The binder covered a broad surface of a Sphingobacteriaceae glycosyltransferase involved in cell wall biosynthesis. That surface ran from a tyrosine-rich stretch of strands across neighbouring loops and helices, mixing hydrophobic patches with charged side chains. The design was an 85-residue minibinder with three helices and a C-terminal tail.

Target sequence: MKRYILSIITVNLNNREGLERTIASVVSQNTNVDYEYIVIDGQSDDGSLAVIKKYSDRLTYWVSESDEGVYDAMNKGIRAASGDYLLFLNSGDILTDTTVLGDVFKKLDGTDVVYGDIYFNYGTYQERYYYPRELSFQFFCEKSLGHPATFIRRELFFKYGLYDLSYPIAADWVFFSRVICKYNVTTKHVPVAISIFDMKGMSNDPSNKQRIADERNRFLSAEFSVFMVDYRAYKRIQDELSRIKSSKAYRWLRTLGVKKFKD

Starting binder: MSRRSRQRRRLAFLRRKIVALRNRLRYLKEEGEGSESEIRRLERLLEYLERALDSGPDMSEEDIDIIDKEMDFENGYYPFRSRRY

Predicted starting complex, target first:
């Protein structure tokens, strides 16, 4: 019976070109890391199946069947996976280079959530986003981890639940917020850019921003309502301090060398 | 937010980012810490941002789209791409 340290899970629906780029980035890894590669296709009709079959000897498991959304497909991948850690690398996203898995492998040491940095690809350029070494409730209120740059101990999904399909957009953020902020699982930042996220494919539609906000607010109200009282108070104080520091009166005092206003 | 206010925020964002990038490039070159490929990538980014700033109100729709996505992420909008787009 073969045990894997890592399972990589790619989910795809009607993104043939992105799927091929993703698979190519995984199978081209020049490493001795023994990993499982799983592809879950949502019954695409754009030639994605031909791509999967072309690479089938490089996949540990694949299936093409209908699903109930991106997180339903990811949950199928979780149930099929046997690695100690899971990495979700969806079609269109790629691993940063051919050595990145080898670079991170030794950091997969039993820590529950091991997260690296991400490149955002805007087409014209790529830019690295550096995640903080320490995570906080404030961090999750304002941001999230890079899902394709985060190695998640597989056991967490069976202890705390799979991705919650009632959050069709933000289930990954819901999962991270729940396990890290409520259940206090262990976390570790690795200063390695794991993957490249395709920003060119993102929509600027304002309704998407509102839909994301509605899901995040619903989750925070349901599971962190008491904590939100303190967070909102903190933000009011932070905003007031920012206004004070940008005021003409404050900056004038600094130019006079009044040291208690230097910060 | 008005169109004039959004444009001011874009230009201010670009100025801050250009300064930060110049400082990082200086550090990497002086300390010999960055790989040659990383330094070249950052130099191309700097050149791009400088051109976008110089364009000002004549900035292309593509450049506006990119810069708005960067500002949205800085302001807490987590980028998400649905598989079913």
């Amino acid at each position: 019976m073969k045990r894997y340290i890592l399972s990589i899970i790619t989910v795809n629906l009607n993104n043939r070109e992105g799927l091929e780029r993703t698979i190519a980035s995984v199978v081209s890894q020049n490493t001795n890391v023994d990993y499982e590669y799983i592809v879950i296709d949502g019954q695409s009709d754009d030639g994605s199946l031909a791509v999967i079959k072309k690479y089938s000897d490089r996949l540990t498991y694949w299936v093409s069947e209908s699903d109930e959304g991106v997180y339903d497909a990811m949950n199928k991948g979780i149930r099929a996976a046997s690695g100690d850690y899971l990495l979700f690398l969806n079609s269109g996203d790629i691993l940063t280079d051919t050595t990145v898995l080898g670079d991170v492998f030794k950091k997969l040491d039993g820590t529950d959530v091991v997260y690296g940095d991400i490149y955002f690809n805007y087409g014209t350029y790529q830019e690295r986003y550096y995640y903080p070494r320490e995570l906080s409730f404030q961090f999750f209120c304002e941001k999230s981890l890079g899902h394709p740059a985060t190695f998640i101990r597989r056991e967490l999904f069976f202890k705390y639940g799979l991705y919650d399909l009632s959050y069709p957009i933000a289930a990954d953020w819901v999962f991270f917020s729940r396990v890290i902020c409520k259940y206090n699982v262990t976390t570790k930042h690795v200063p390695v850019a794991i993957s490249i996220f395709d920003m060119k494919g993102m929509s600027n539609d304002p309704s998407n921003k509102q839909r994301i906000a509605d899901e995040r607010n619903r989750f925070l109200s349901a599971e962190f309502s008491v904590f939100m009282v303190d967070y909102r108070a903190y933000k009011r104080i932070q905003d007031e301090l920012s206004r004070i520091k940008s005021s003409k009166a404050y900056r004038w005092l600094r130019t006079l060398g009044v040291k208690k206003f230097k910060d | 937010m008005s169109r004039r206010s959004r444009q001011r925020r874009r230009l201010a964002f670009l100025r801050r980012k250009i300064v930060a990038l110049r400082n990082r490039l200086r550090y990497l070159k002086e300390e010999g810490e960055g790989s040659e490929s990383e330094i070249r990538r950052l130099e191309r980014l700097l050149e791009y941002l400088e051109r976008a700033l110089d364009s000002g109100p004549d900035m292309s729709e593509e450049d506006i789209d990119i810069i708005d996505k960067e500002m949205d992420f800085e302001n807490g909008y987590y980028p998400f791409r649905s598989r079913r787009y």

All structures and binding effects described here came from computation, not experiment. Each step applied one or more swaps to the parent sequence, meaning the best design up to that point.

## Step 1: R41T, D65P and R83Y

In the binder, Arg41 on helix 2 grazed target Tyr119 and Gln126, and Asp65 on helix 3 hydrogen-bonded to target Asn204. Arg83, in the tail, formed a salt bridge with target Asp67, bonded to the Asn12 backbone and lay against Leu13 and Val70.

The triple swap ranked about level with the parent sequence and was not kept. Thr41 and Pro65 made only glancing contact, while Tyr83 rested on target Val70 and Ile169. New packing may have offset the lost polar bonds, but the individual effects could not be separated.

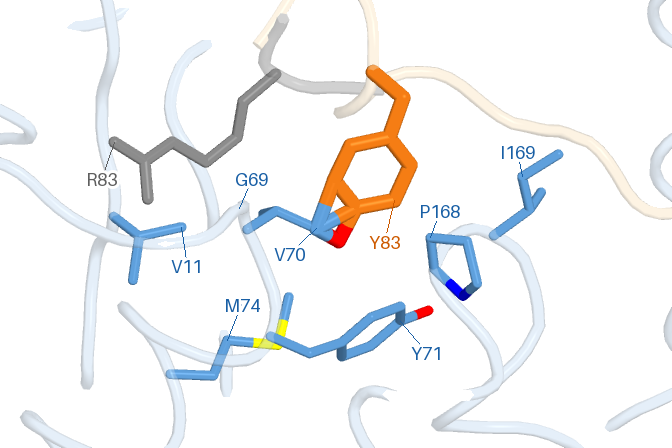
R83Y near target Val70 and Ile169, with the old side chain gray, the new one orange and target residues blue. Only one of the repeated predictions is pictured each time, with dashes for its possible hydrogen bonds; the text counts only contacts that most of the models share.

## Step 2: R24Q

Binder Arg24, on helix 1, only brushed target Tyr130. Predicted affinity rose with glutamine there, and the swap was carried forward. Gln24 touched Tyr130 just as lightly, so the contacts did not explain the gain.

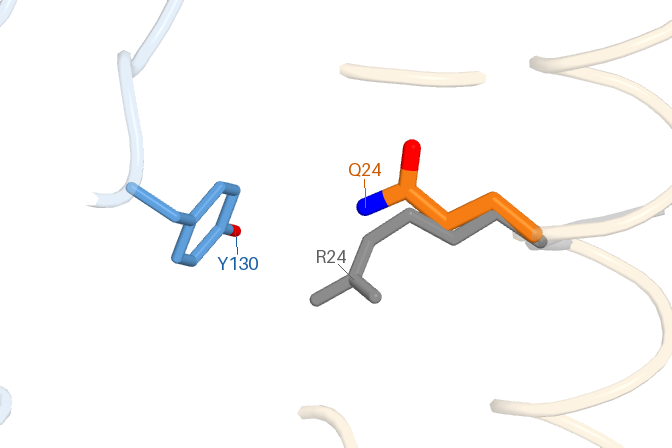
R24Q beside target Tyr130, with the old binder superimposed on the new pose.

## Step 3: K69D

From helix 3, binder Lys69 hydrogen-bonded to the backbone of target Met199, Lys200 and Met202 and leaned on Asn204. The aspartate variant underperformed in silico and was dropped. Asp69 contacted target Tyr122 instead, and binder Asp65 lost its bond to Asn204. A short carboxylate cannot donate hydrogen bonds to backbone carbonyls as lysine does, which probably contributed.

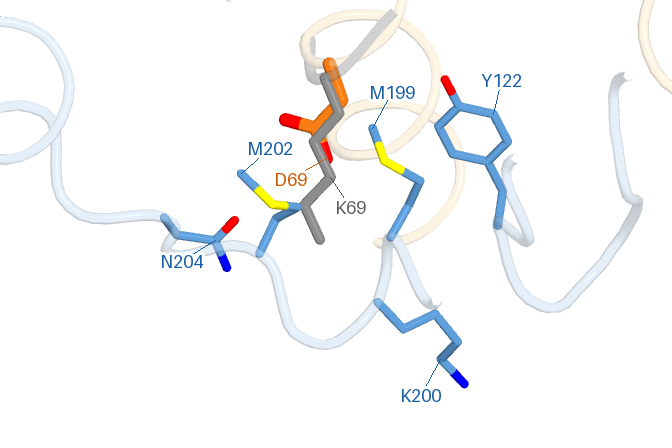
K69D among target Tyr122, Met199, Lys200, Met202 and Asn204.

## Step 4: Y85H

The binder's terminal Tyr85 sat against target Leu13 and Gly69 and hydrogen-bonded to Asp67. Histidine left the ranking essentially unchanged, so tyrosine stayed. The pose shifted and His85 settled on target Asn14, suggesting that the tail's tip had more than one acceptable seat.

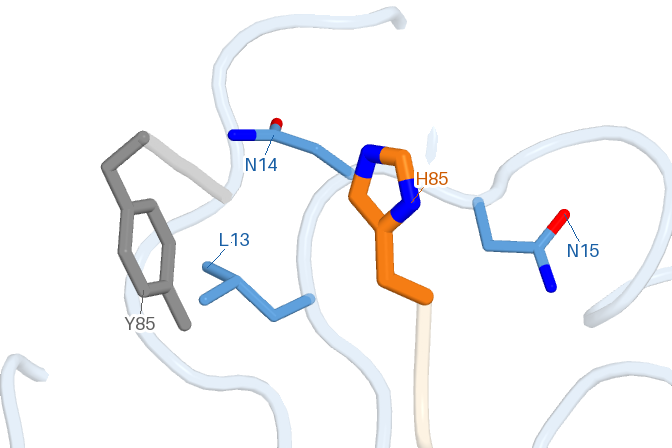
Y85H near target Leu13, Asn14 and Asn15, with the old binder overlaid on the new pose.

## Step 5: R26A

Arg26, on binder helix 1, had no lasting contact with the target. Predicted affinity held steady with alanine, and the parent sequence stood. Ala26 found no partner either, as expected for a position outside the interface.

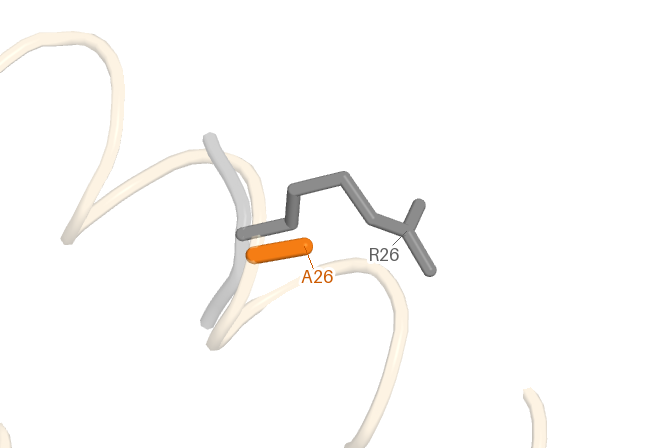
R26A, with no target residue near enough to be drawn.

## Step 6: L45Q

Binder Leu45, on helix 2, lay against target Tyr125 and Glu127. The glutamine variant ranked higher and became the parent sequence. Gln45 kept both neighbours, and the binder's distant Tyr85 picked up target Val11. An amide may suit the charged Glu127 better than leucine does, although no new hydrogen bond appeared.

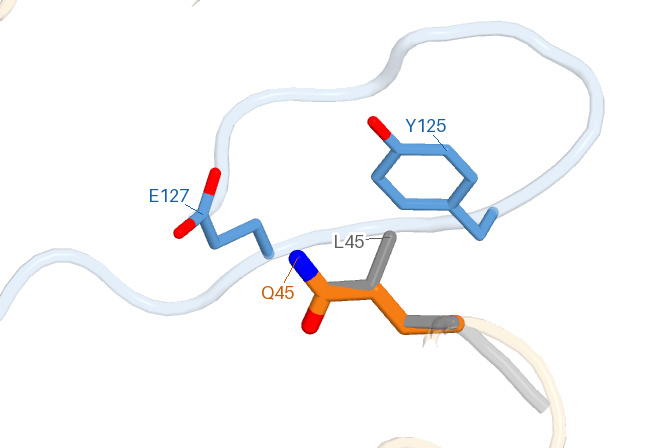
L45Q against target Tyr125 and Glu127.

## Step 7: E74D, R81G and S82N

Glu74, on binder helix 3, bonded through its backbone to target Lys143. In the tail, Arg81 formed a salt bridge with target Asp93 and rested on Phe197, while binder Ser82 skimmed target Met202 and Ser203.

Together the swaps outperformed the parent sequence in silico, and all three were kept. Asp74 preserved the backbone bond, and Gly81 gave up the arginine's contacts. Asn82 paired backbone to backbone with target Ser203, hydrogen-bonded to Asn208 and touched Ile212. Binder Phe80 also gained contact with target Ile118, Phe120 and Gly146. Glycine's flexibility may have let the tail reseat while asparagine secured it, but no single swap could be credited.

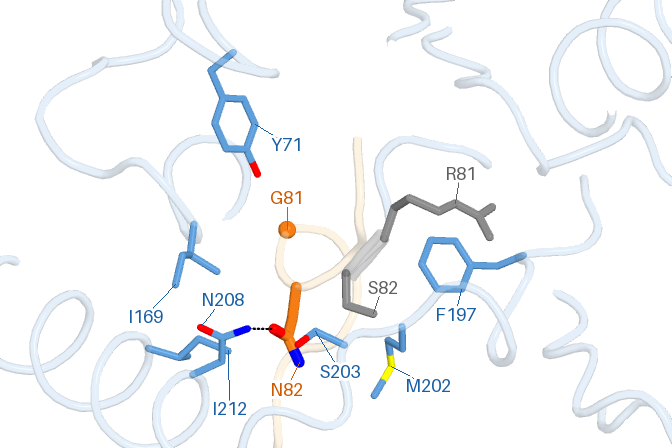
S82N and R81G near target Phe197, Ser203, Asn208 and Ile212.

## Step 8: I66A

Binder Ile66, on helix 3, spanned target Tyr122 and Tyr125. Trimming it to alanine made predicted affinity fall, so isoleucine remained. Ala66 reached only Tyr122, and the bond from binder Asp65 to target Asn204 disappeared. A methyl group was probably too small to cover this aromatic patch.

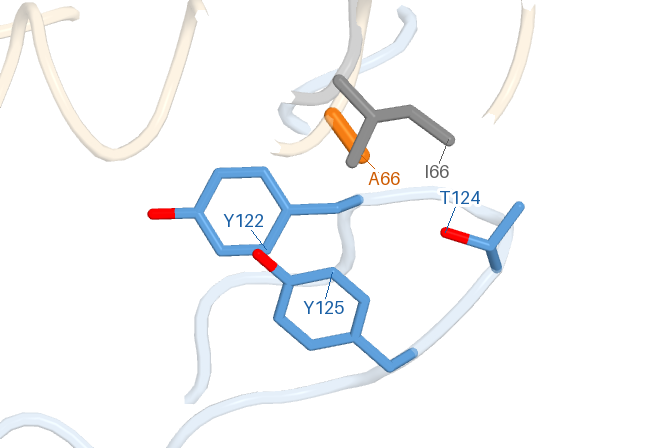
I66A beside target Tyr122, Thr124 and Tyr125.

## Step 9: Q45F

Binder Gln45 still rested on target Tyr125 and Glu127. With phenylalanine in its place the design ranked higher, and this swap was adopted. Phe45 added target Tyr122 to those contacts. Elsewhere, binder Glu38 gained a salt bridge to target Arg128 and binder Gln24 closed on Tyr130, although the binder's Ile66 and Glu70 let go of Tyr125.

Since glutamine had beaten leucine here, hydrophobicity alone was a poor explanation. More likely, the flat ring's reach and shape suited the two tyrosines.

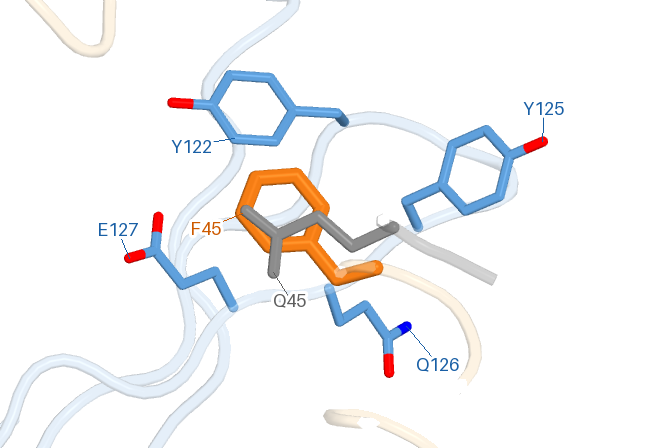
Q45F among target Tyr122, Tyr125, Gln126 and Glu127.

## Step 10: L28M

Leu28, on binder helix 1, made marginal contact with target Tyr130. Methionine ranked lower and was discarded. Met28 was equally peripheral, but binder Glu38 lost its packing against target Arg128 and its hydrogen bond to Tyr130. The cost may therefore have been indirect, though other contacts were gained.

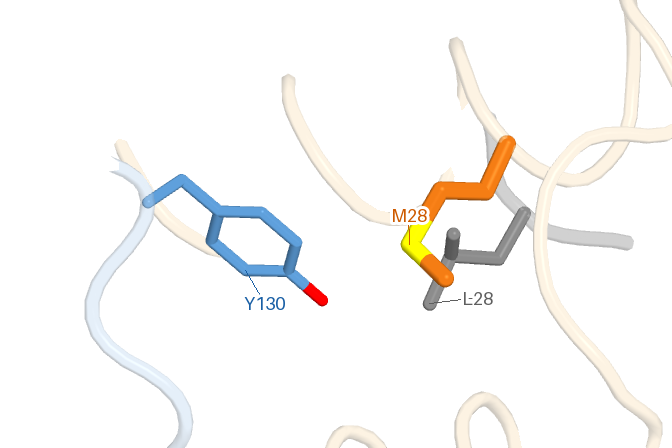
L28M near target Tyr130.

## Step 11: G34S

Gly34 lay in the loop between binder helices 1 and 2, without a stable target partner. Predicted affinity fell with serine, and glycine was retained. Ser34 also stayed clear, yet binder Asn82 lost hydrogen bonds to target Ser203 and Asn208. The turn may need backbone angles that favor glycine, but the contacts did not show how the effect reached the tail.

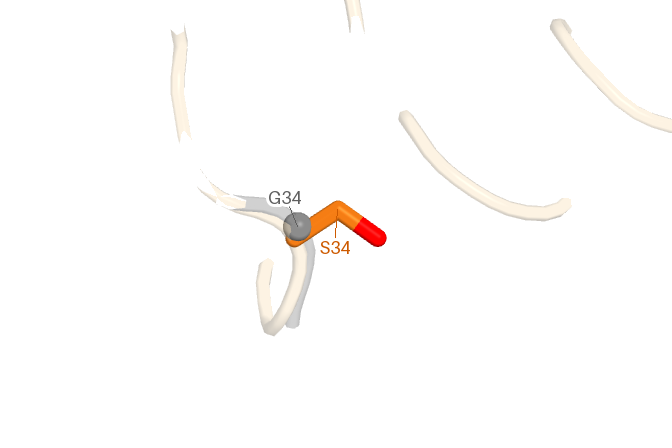
G34S, with no target residue within drawing distance.

## Step 12: D74E

This swap reversed part of step 7, at the binder aspartate whose backbone bonded to target Lys143. The result was a near tie, and Asp74 stayed. Glu74 made the same bond, which did not involve the side chain. The earlier gain thus probably came from R81G, S82N or both.

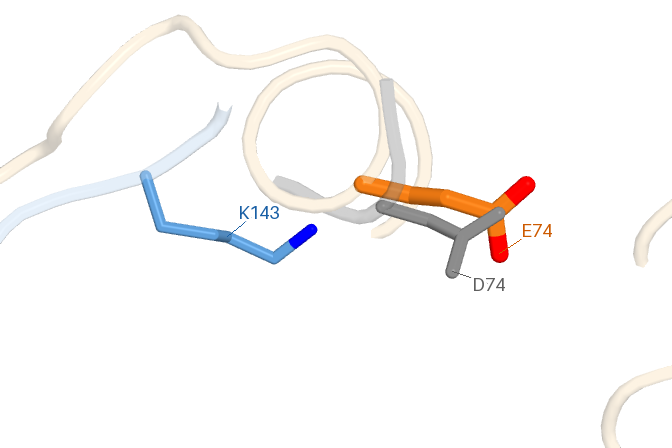
D74E beside target Lys143.

## Step 13: L28M, F45Q and E70Q

Binder Leu28 grazed target Tyr130, and binder Phe45 contacted Tyr122, Tyr125 and Glu127. Glu70, on binder helix 3, lay against target Tyr122 and hydrogen-bonded to it, close to the like charge of Glu127.

The combination underperformed in silico and was set aside. Met28 had no steady contact, and Gln45 lost Tyr122. Gln70 shed the charge and touched Tyr122 and Tyr125, but without the hydrogen bond. Met28 and Gln45 had each already ranked below the residues they replaced, so the effect of E70Q remained unknown.

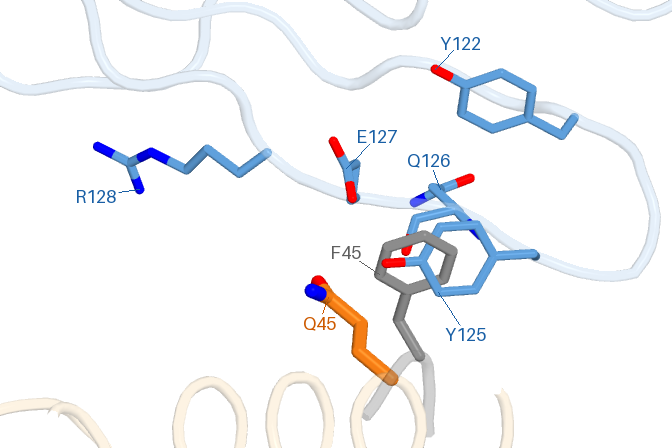
F45Q near target Tyr122, Tyr125, Glu127 and Arg128.

## Step 14: Q24R

Binder Gln24 now lay against target Tyr130, and this swap restored the original arginine. The variant ranked far lower and was rejected. It could not be placed reliably on the target, leaving no contacts to interpret. Arginine had been tolerated in the starting design, so the intervening swaps may have left less room for its length or charge.

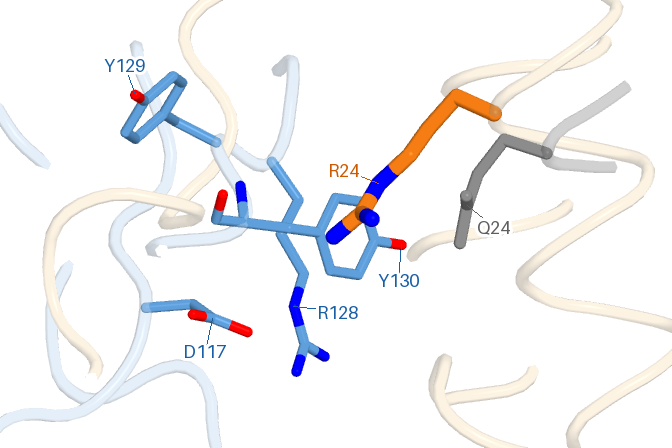
Q24R near target Asp117, Arg128, Tyr129 and Tyr130, with the variant superimposed on the earlier design's pose.

## The resulting design

The best design was the one from step 9, which ranked far higher than the start and had a confidently predicted interface. It carried R24Q, L45F, E74D, R81G and S82N.

Final binder: MSRRSRQRRRLAFLRRKIVALRNQLRYLKEEGEGSESEIRRLERFLEYLERALDSGPDMSEEDIDIIDKEMDFDNGYYPFGNRRY

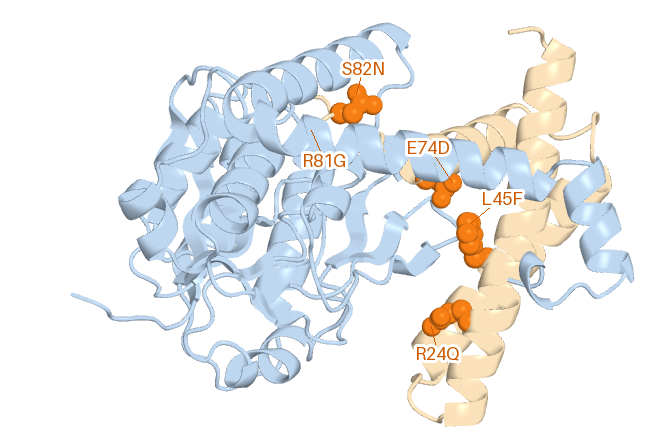
The whole final complex, with the target pale blue, the binder pale orange and side chains that differ from the start as orange spheres.

## What the predictions favor

Against target Tyr122 and Tyr125, the predictions favored an aromatic ring at binder position 45 and a bulky hydrophobic side chain at 66. Glutamine suited position 24, beside target Tyr130, and lysine at 69 supplied a hydrogen bond donor for the target backbone around Met199. Binder Lys17 and Glu38 formed salt bridges with target Glu127 and Arg128, though neither was varied.

In the tail, the favored pairing was a flexible Gly81 with a hydrogen-bonding Asn82 facing target Ser203 and Asn208. The binder's aromatic Phe73, Tyr77, Tyr78 and Phe80 provided much of the modelled packing, also without being tested. Positions 26, 74 and 85 tolerated the swaps tried.

The changes to avoid, by these predictions, were aspartate at 69, alanine at 66, methionine at 28, serine in place of the loop glycine at 34 and, above all in the final setting, arginine at 24.